Antibody variants against a bacterial DUF7668 domain-containing protein

Target, the DUF7668 domain-containing protein: MDLELSTFIPIIKEMVYHISIDDYASIERKGQNGDILVEDLAYVIHLYPYTIIPLPDEAFDLAESYFIEEKKSLDVYIPFWTKEEGRSDLMLALSCYINDGAEEVIIYDVYIP

Starting Fv, with heavy (HC) and light (LC) chains each numbered sequentially: VH: EVQLVQSGAEVKKPGSSVKVSCKASGYTFIYYLIHWVRQAPGQGLEWIGEINPAKGETKYNQKFKDRATLTVDKSTSTAYMELSSLRSEDTAVYYCAREGFSVLPPTLYVWGQGTLVTVSS VL: DIQMTQSPSSVSASVGDRVTITCKASQSVGNYLAWYQQKPGKSPKLLIYKAGRLASGVPSRFSDSGSGTDFTLTISSLQPEDFATYFCQQYYSTPWTFGGGTKVEIK

The predicted pose of the binder on its target:
Amino acid sequence: MDLELSTFIPIIKEMVYHISIDDYASIERKGQNGDILVEDLAYVIHLYPYTIIPLPDEAFDLAESYFIEEKKSLDVYIPFWTKEEGRSDLMLALSCYINDGAEEVIIYDVYIP
Amino acid sequence: EVQLVQSGAEVKKPGSSVKVSCKASGYTFIYYLIHWVRQAPGQGLEWIGEINPAKGETKYNQKFKDRATLTVDKSTSTAYMELSSLRSEDTAVYYCAREGFSVLPPTLYVWGQGTLVTVSS
Amino acid sequence: DIQMTQSPSSVSASVGDRVTITCKASQSVGNYLAWYQQKPGKSPKLLIYKAGRLASGVPSRFSDSGSGTDFTLTISSLQPEDFATYFCQQYYSTPWTFGGGTKVEIK
């Protein structure tokens, strides 16, 4: 099965929208935080000195994705966007897969490379 | 590469003040918290406090709150720790250290070389 | 403040020995625990963070176990460059606090 980034774009957009409005409860309710505590996610987002905004469509032109055969998942790396920077130095790292016919996206890091 | 370079050793008299500098290079200064930690000769490590260079916000160990002041100069990428009303028990090596930036939070990853402050009459 | 109690205060050991060092927190710190190595005249060096994650460039002979209040650092086969003092540290809440240190010496 070929996993393509385009399959997951709507979920990634919604996820970043929730982050941009400080709605970590929605992230946690959907299990998108994986093994990350939502408190740690909120802390890192607020520690970053600039204002996270929703991803514009062009943000996905900058995404790097890698298919992981043994897990049947797509690892995606995409910059956040901020009001102040446009394209941010802050990176979002995701694990994307299909579980029982449903698309799932899990955050496994938010970091500055 | 990422570096924190501290000012040189100081000899101070009791009751005076000392100000230690910590110059950062190789990274974007305002992204990362700077912490200060001291170590008396032959002893363990003691956390003094932290500063957010972007906002100037600080947290202090209550033990030092009335005597320690943490500041930054963003234009020179330099952090400062000032300790007033010095006593002989303040004799120690003072370190600055930087956190990493990740939701998988490393703690104090990058350390300055340390600054020996000796308080004697 | 969370008190960190580290034991033993010193260990005499030979190259190739297995060394264990324990660290106890006065209350739970979850997995927000770090270990540092310090050689004489040098700054501390981060070895392990978030209870179990090796810092970049740290050899796999270093490991830790535990969570909550009881933690153990293990050096599986001691090397000549491992003779140093080791500190644990909690970073669950401020003030951040360190254990008293364990000096690992050549026997």

All structures and mutational effects described here come from computation, not from experiment.

1. With HC E99Q, predicted affinity decreases sharply relative to the starting design, which remains the incumbent. Neither glutamate nor glutamine makes a lasting contact with the target from this CDR-H3 position. The mutation removes a negative charge with little change in size, and the contacts do not explain its cost.

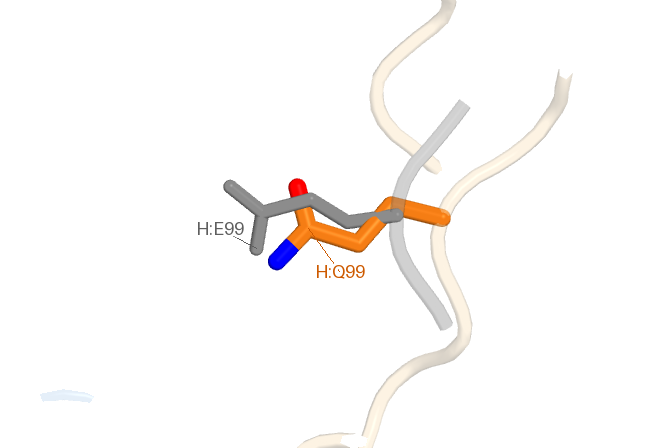
HC E99Q, with the old side chain gray and the new one orange; target residues, blue in other close-ups, are too distant to appear. These views use one predicted model apiece and draw its polar contacts as dashes; the text goes by what most predictions agree on, which may be fewer bonds.

2. The pair HC A54Y/LC A51G is predicted to stabilize the complex, and this design becomes the incumbent. In CDR-H2, alanine only grazes target P49, whereas tyrosine packs against it. Aromatic rings pair well with proline, which may account for the gain. LC position 51, in CDR-L2, has no persistent target contact before or after, but neither mutation is tested alone, so the credit cannot be divided.

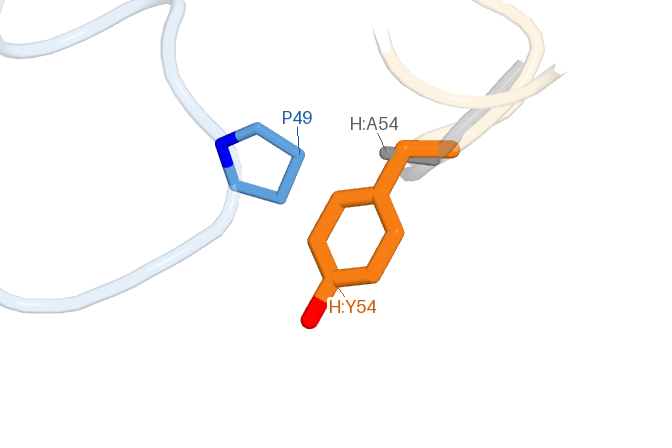
HC A54Y beside target P49.

3. HC E99Q, applied to the new incumbent, makes predicted binding much weaker and is discarded. The glutamate still has no regular partner on the target, and the glutamine variant cannot be placed reliably. An indirect effect on the shape of CDR-H3 is possible but unproven.

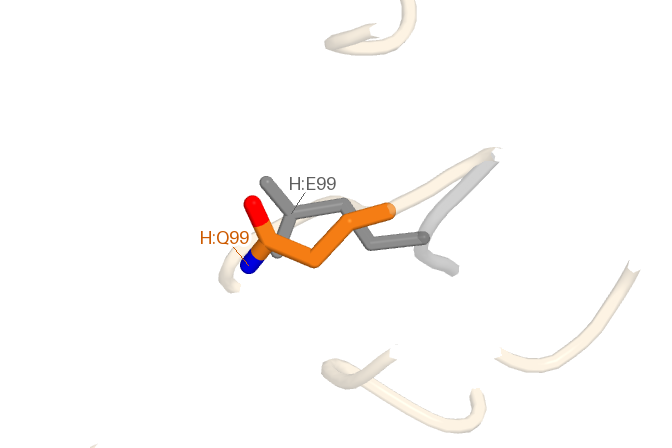
HC E99Q laid onto the earlier design's pose, with no target residue near enough to draw.

4. HC Y31Q is computed to be highly unfavorable, and the incumbent stands. The CDR-H1 tyrosine lies against target Y48, P49, D89 and I112 and hydrogen-bonds to D89; glutamine merely brushes target L47. The antibody shifts, gaining contacts with target Y108, D109 and P113 but losing the packing of HC L33, Y54 and S102. Glutamine can form hydrogen bonds, yet it probably lacks the reach and broad surface needed to anchor this loop.

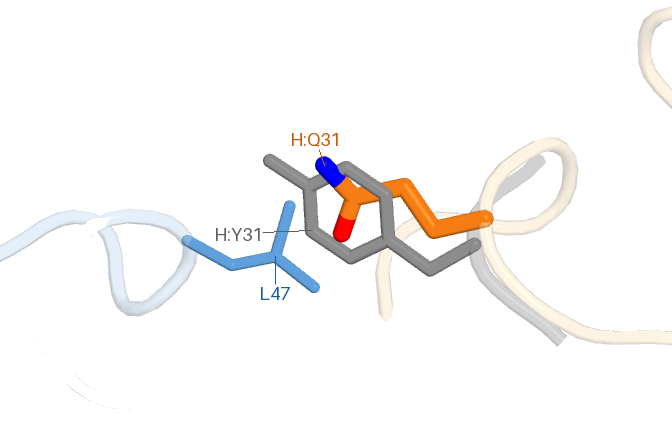
HC Y31Q near target L47, with the old binder laid onto the new pose.

5. Predicted affinity decreases steeply with HC F101L, so phenylalanine stays. This CDR-H3 residue nestles among target V44, L47, Y48, L90 and I112, and forms a backbone-to-backbone hydrogen bond with I112. The leucine variant has no dependable modelled position. Although also hydrophobic, leucine may be too small or too differently shaped to span this nonpolar patch.

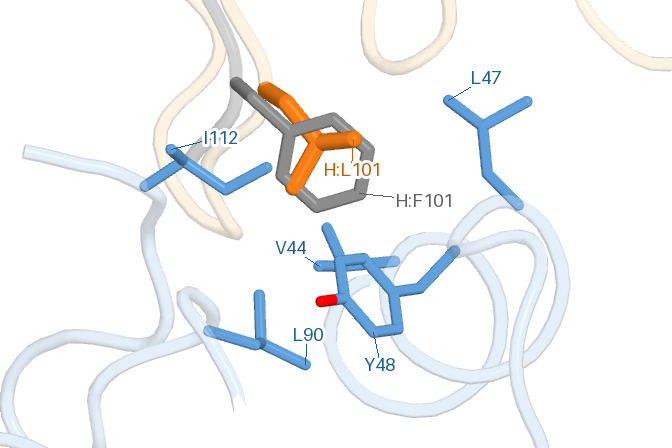
HC F101L among target V44, L47, Y48, L90 and I112.

6. For HC Y109E, predicted binding is stronger, and the mutation is carried forward. Neither residue at this CDR-H3 position engages the target steadily, and a salt bridge between LC K50 and target D40 is lost. The contacts therefore leave the benefit of exchanging a ring for a carboxylate unexplained.

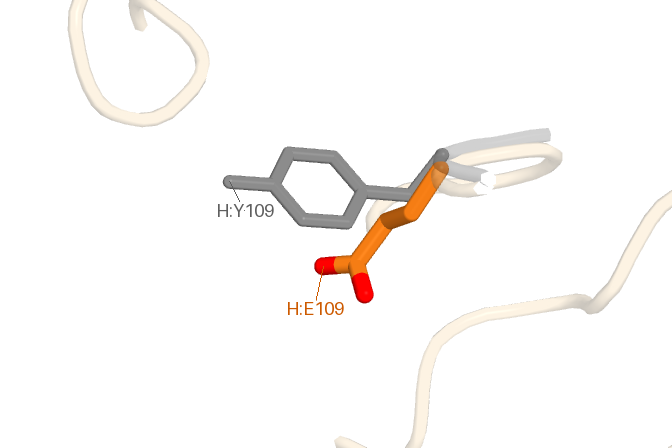
HC Y109E, with no target residue close enough to show.

7. HC P105L increases predicted affinity and joins the incumbent. Proline makes no sustained contact from this part of CDR-H3, while leucine rests against the helical target residues D40 and Y43. HC V103 also gains packing against target D40, and the LC K50 salt bridge returns. The longer nonpolar side chain probably covers more of the helix, and removing proline's backbone constraint may help the loop settle.

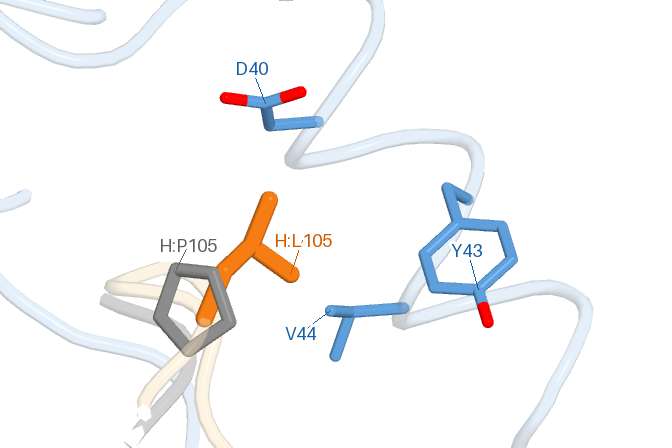
HC P105L with target D40, Y43 and V44.

8. HC V103E is predicted to destabilize the complex severely and is rejected. The CDR-H3 valine fits among target I36, D40, L41, V44, D109 and V110, with a main-chain hydrogen bond to V110. Glutamate instead brings a negative charge close to target D109. HC Y32 loses its packing against target I112, and HC F101 loses its backbone bond to the same residue. Charge repulsion and the cost of burying a carboxylate are likely causes.

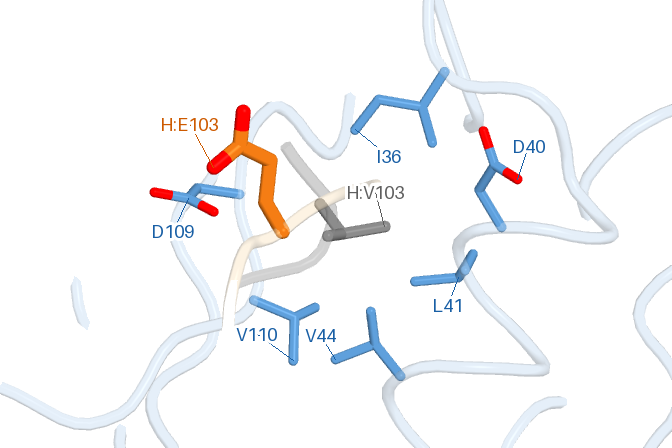
HC V103E amid target I36, D40, L41, V44, D109 and V110.

9. HC Y54W leaves predicted affinity essentially unchanged, and the incumbent keeps tyrosine. Both rings lie against target P49. A single ring apparently covers what the proline offers, leaving little for the larger indole to add.

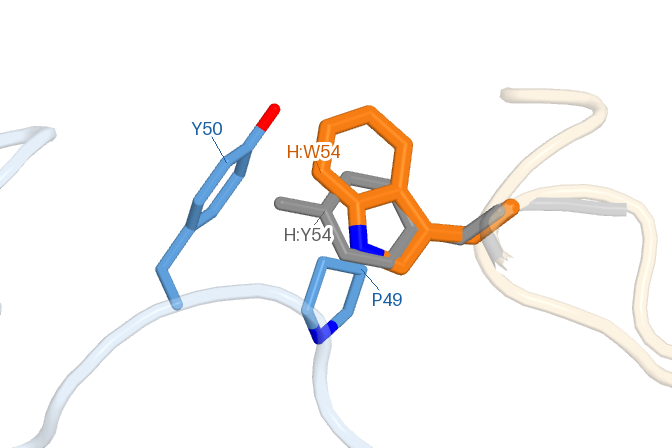
HC Y54W next to target P49 and Y50.

10. Predicted binding is weaker with HC I30T/S102T, and neither mutation is kept. In CDR-H1, threonine gives up isoleucine's glancing contact with target P49 and Y50. In CDR-H3, threonine preserves serine's hydrogen bond to target D109 and its packing against Y111. Elsewhere, HC Y32 loses its packing against target I112. Reduced nonpolar contact may explain the decline, but either mutation could be responsible.

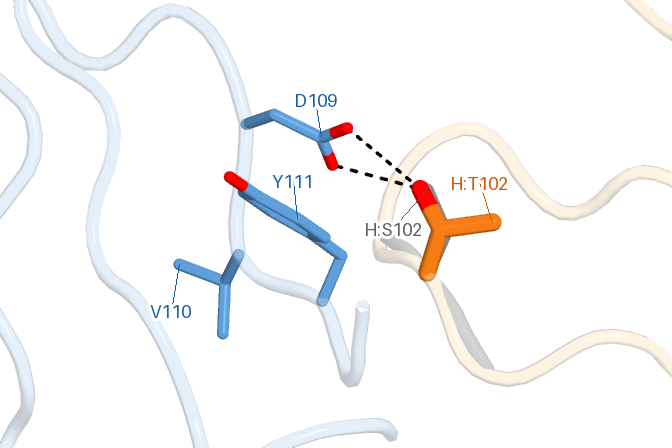
HC S102T alongside target D109, V110 and Y111.

11. The combination HC Y31H/V103I is computed to be unfavorable and is set aside. Histidine retains the hydrogen bond to target D89 and contact with P49 and I112, but no longer packs against Y48 or D89. Isoleucine keeps valine's backbone bond and all its packing partners except target D40. The smaller ring at HC position 31 is a plausible cause, though this design does not isolate it.

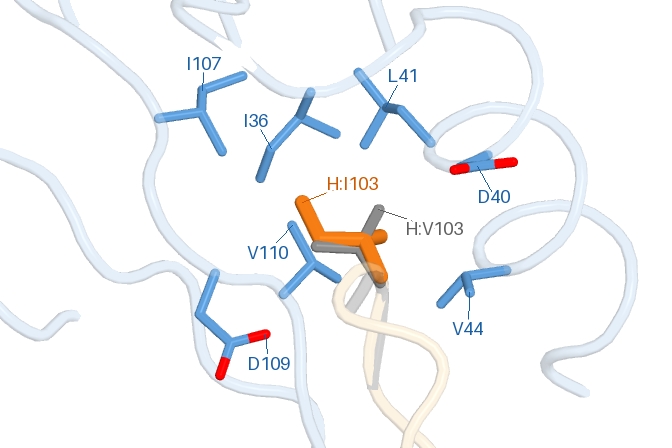
HC V103I with target I36, D40, L41, V44, I107, D109 and V110.

12. With HC N52R/L104N, predicted binding is about the same, so the incumbent remains. In CDR-H2, arginine turns a marginal contact with target L47 into packing and a hydrogen bond to its backbone. In CDR-H3, asparagine trades leucine's packing against target D109 for hydrogen bonds to D109 and the Y108 backbone. The new bonds may only repay the cost of stripping water from polar groups, or the two mutations may offset each other.

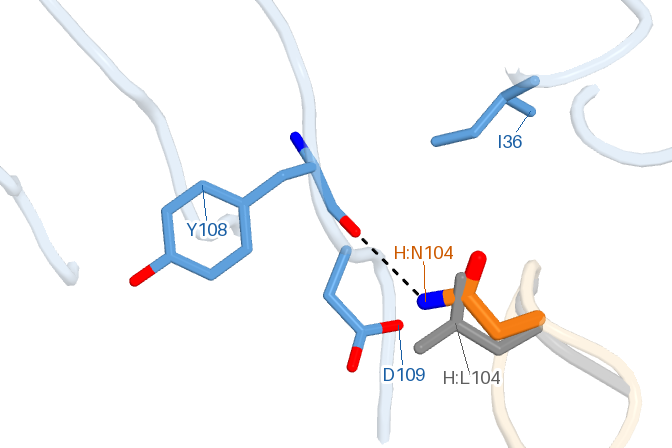
HC L104N near target I36, Y108 and D109.

13. HC L33F decreases predicted affinity, and leucine is retained. Either CDR-H1 side chain packs against target L47, but with phenylalanine present, HC V103 no longer rests on target D40. The bulkier ring finds no new partner and may disturb the neighboring fit.

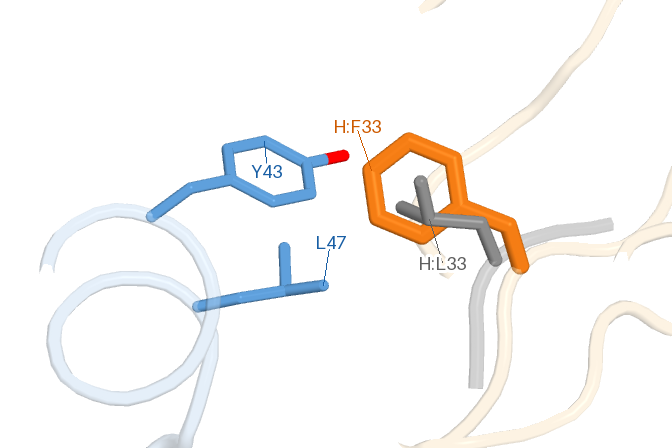
HC L33F beside target Y43 and L47.

14. HC E99Q/V103I is computed to be roughly neutral and does not displace the incumbent. Glutamate now lightly touches target Y43, and glutamine hydrogen-bonds to it. Isoleucine again preserves valine's contacts apart from target D40. The new bond may help explain why glutamine is tolerated here, unlike in designs 1 and 3, but the accompanying isoleucine and the altered CDR-H3 background could also contribute.

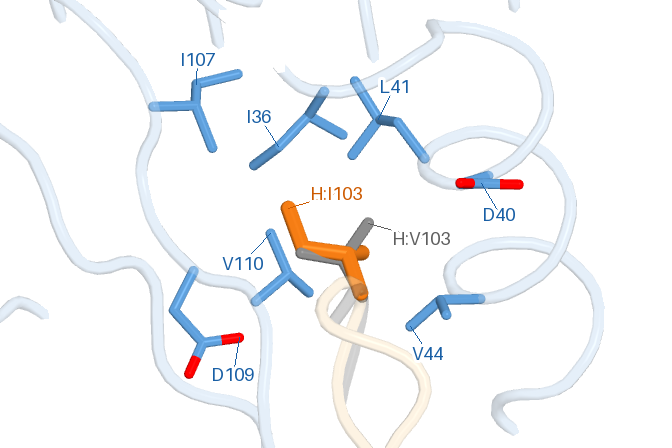
HC V103I surrounded by target I36, D40, L41, V44, I107, D109 and V110.

Design 7 is the best overall, carrying HC A54Y/P105L/Y109E and LC A51G. Its interface is modelled with confidence, and its predicted binding is much stronger than that of the starting Fv.

Final sequence: VH: EVQLVQSGAEVKKPGSSVKVSCKASGYTFIYYLIHWVRQAPGQGLEWIGEINPYKGETKYNQKFKDRATLTVDKSTSTAYMELSSLRSEDTAVYYCAREGFSVLLPTLEVWGQGTLVTVSS VL: DIQMTQSPSSVSASVGDRVTITCKASQSVGNYLAWYQQKPGKSPKLLIYKGGRLASGVPSRFSDSGSGTDFTLTISSLQPEDFATYFCQQYYSTPWTFGGGTKVEIK

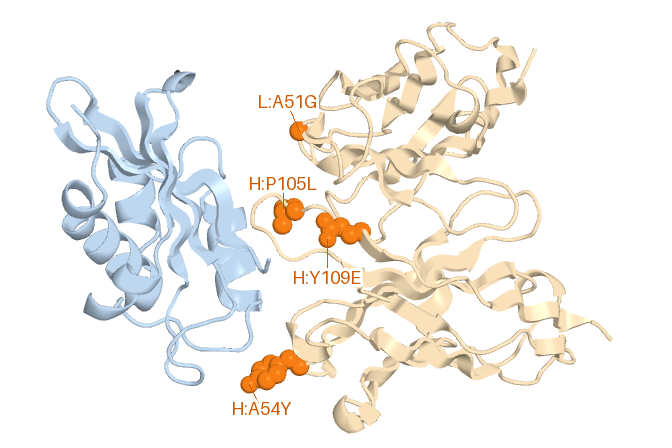
The final complex, with the target pale blue, the antibody pale orange and side chains that differ from the start as orange spheres.

Against this target, the predictions favor a hydrophobic CDR-H3 core, with phenylalanine at HC 101 and a compact, branched side chain at HC 103, bonded through the backbone to target I112 and V110, respectively. Around it they favor leucine at HC 105 and HC 33 against the target helix, and tyrosine at HC 31 to combine broad packing with a hydrogen bond to target D89. Either tyrosine or tryptophan at HC 54 suits target P49. Polar partners meet the target's other acidic groups: HC S102 at D109, and LC Y32 and K50 at D40. Glutamate is preferred at HC 109 and is the safer choice at HC 99, although direct contacts explain neither preference.

The predictions disfavor negative charge at HC 103, smaller replacements for the rings at HC 31 and HC 101, and added bulk at HC 33. Extra hydrogen bonds from HC 52 and HC 104, introduced together, bring no computed advantage.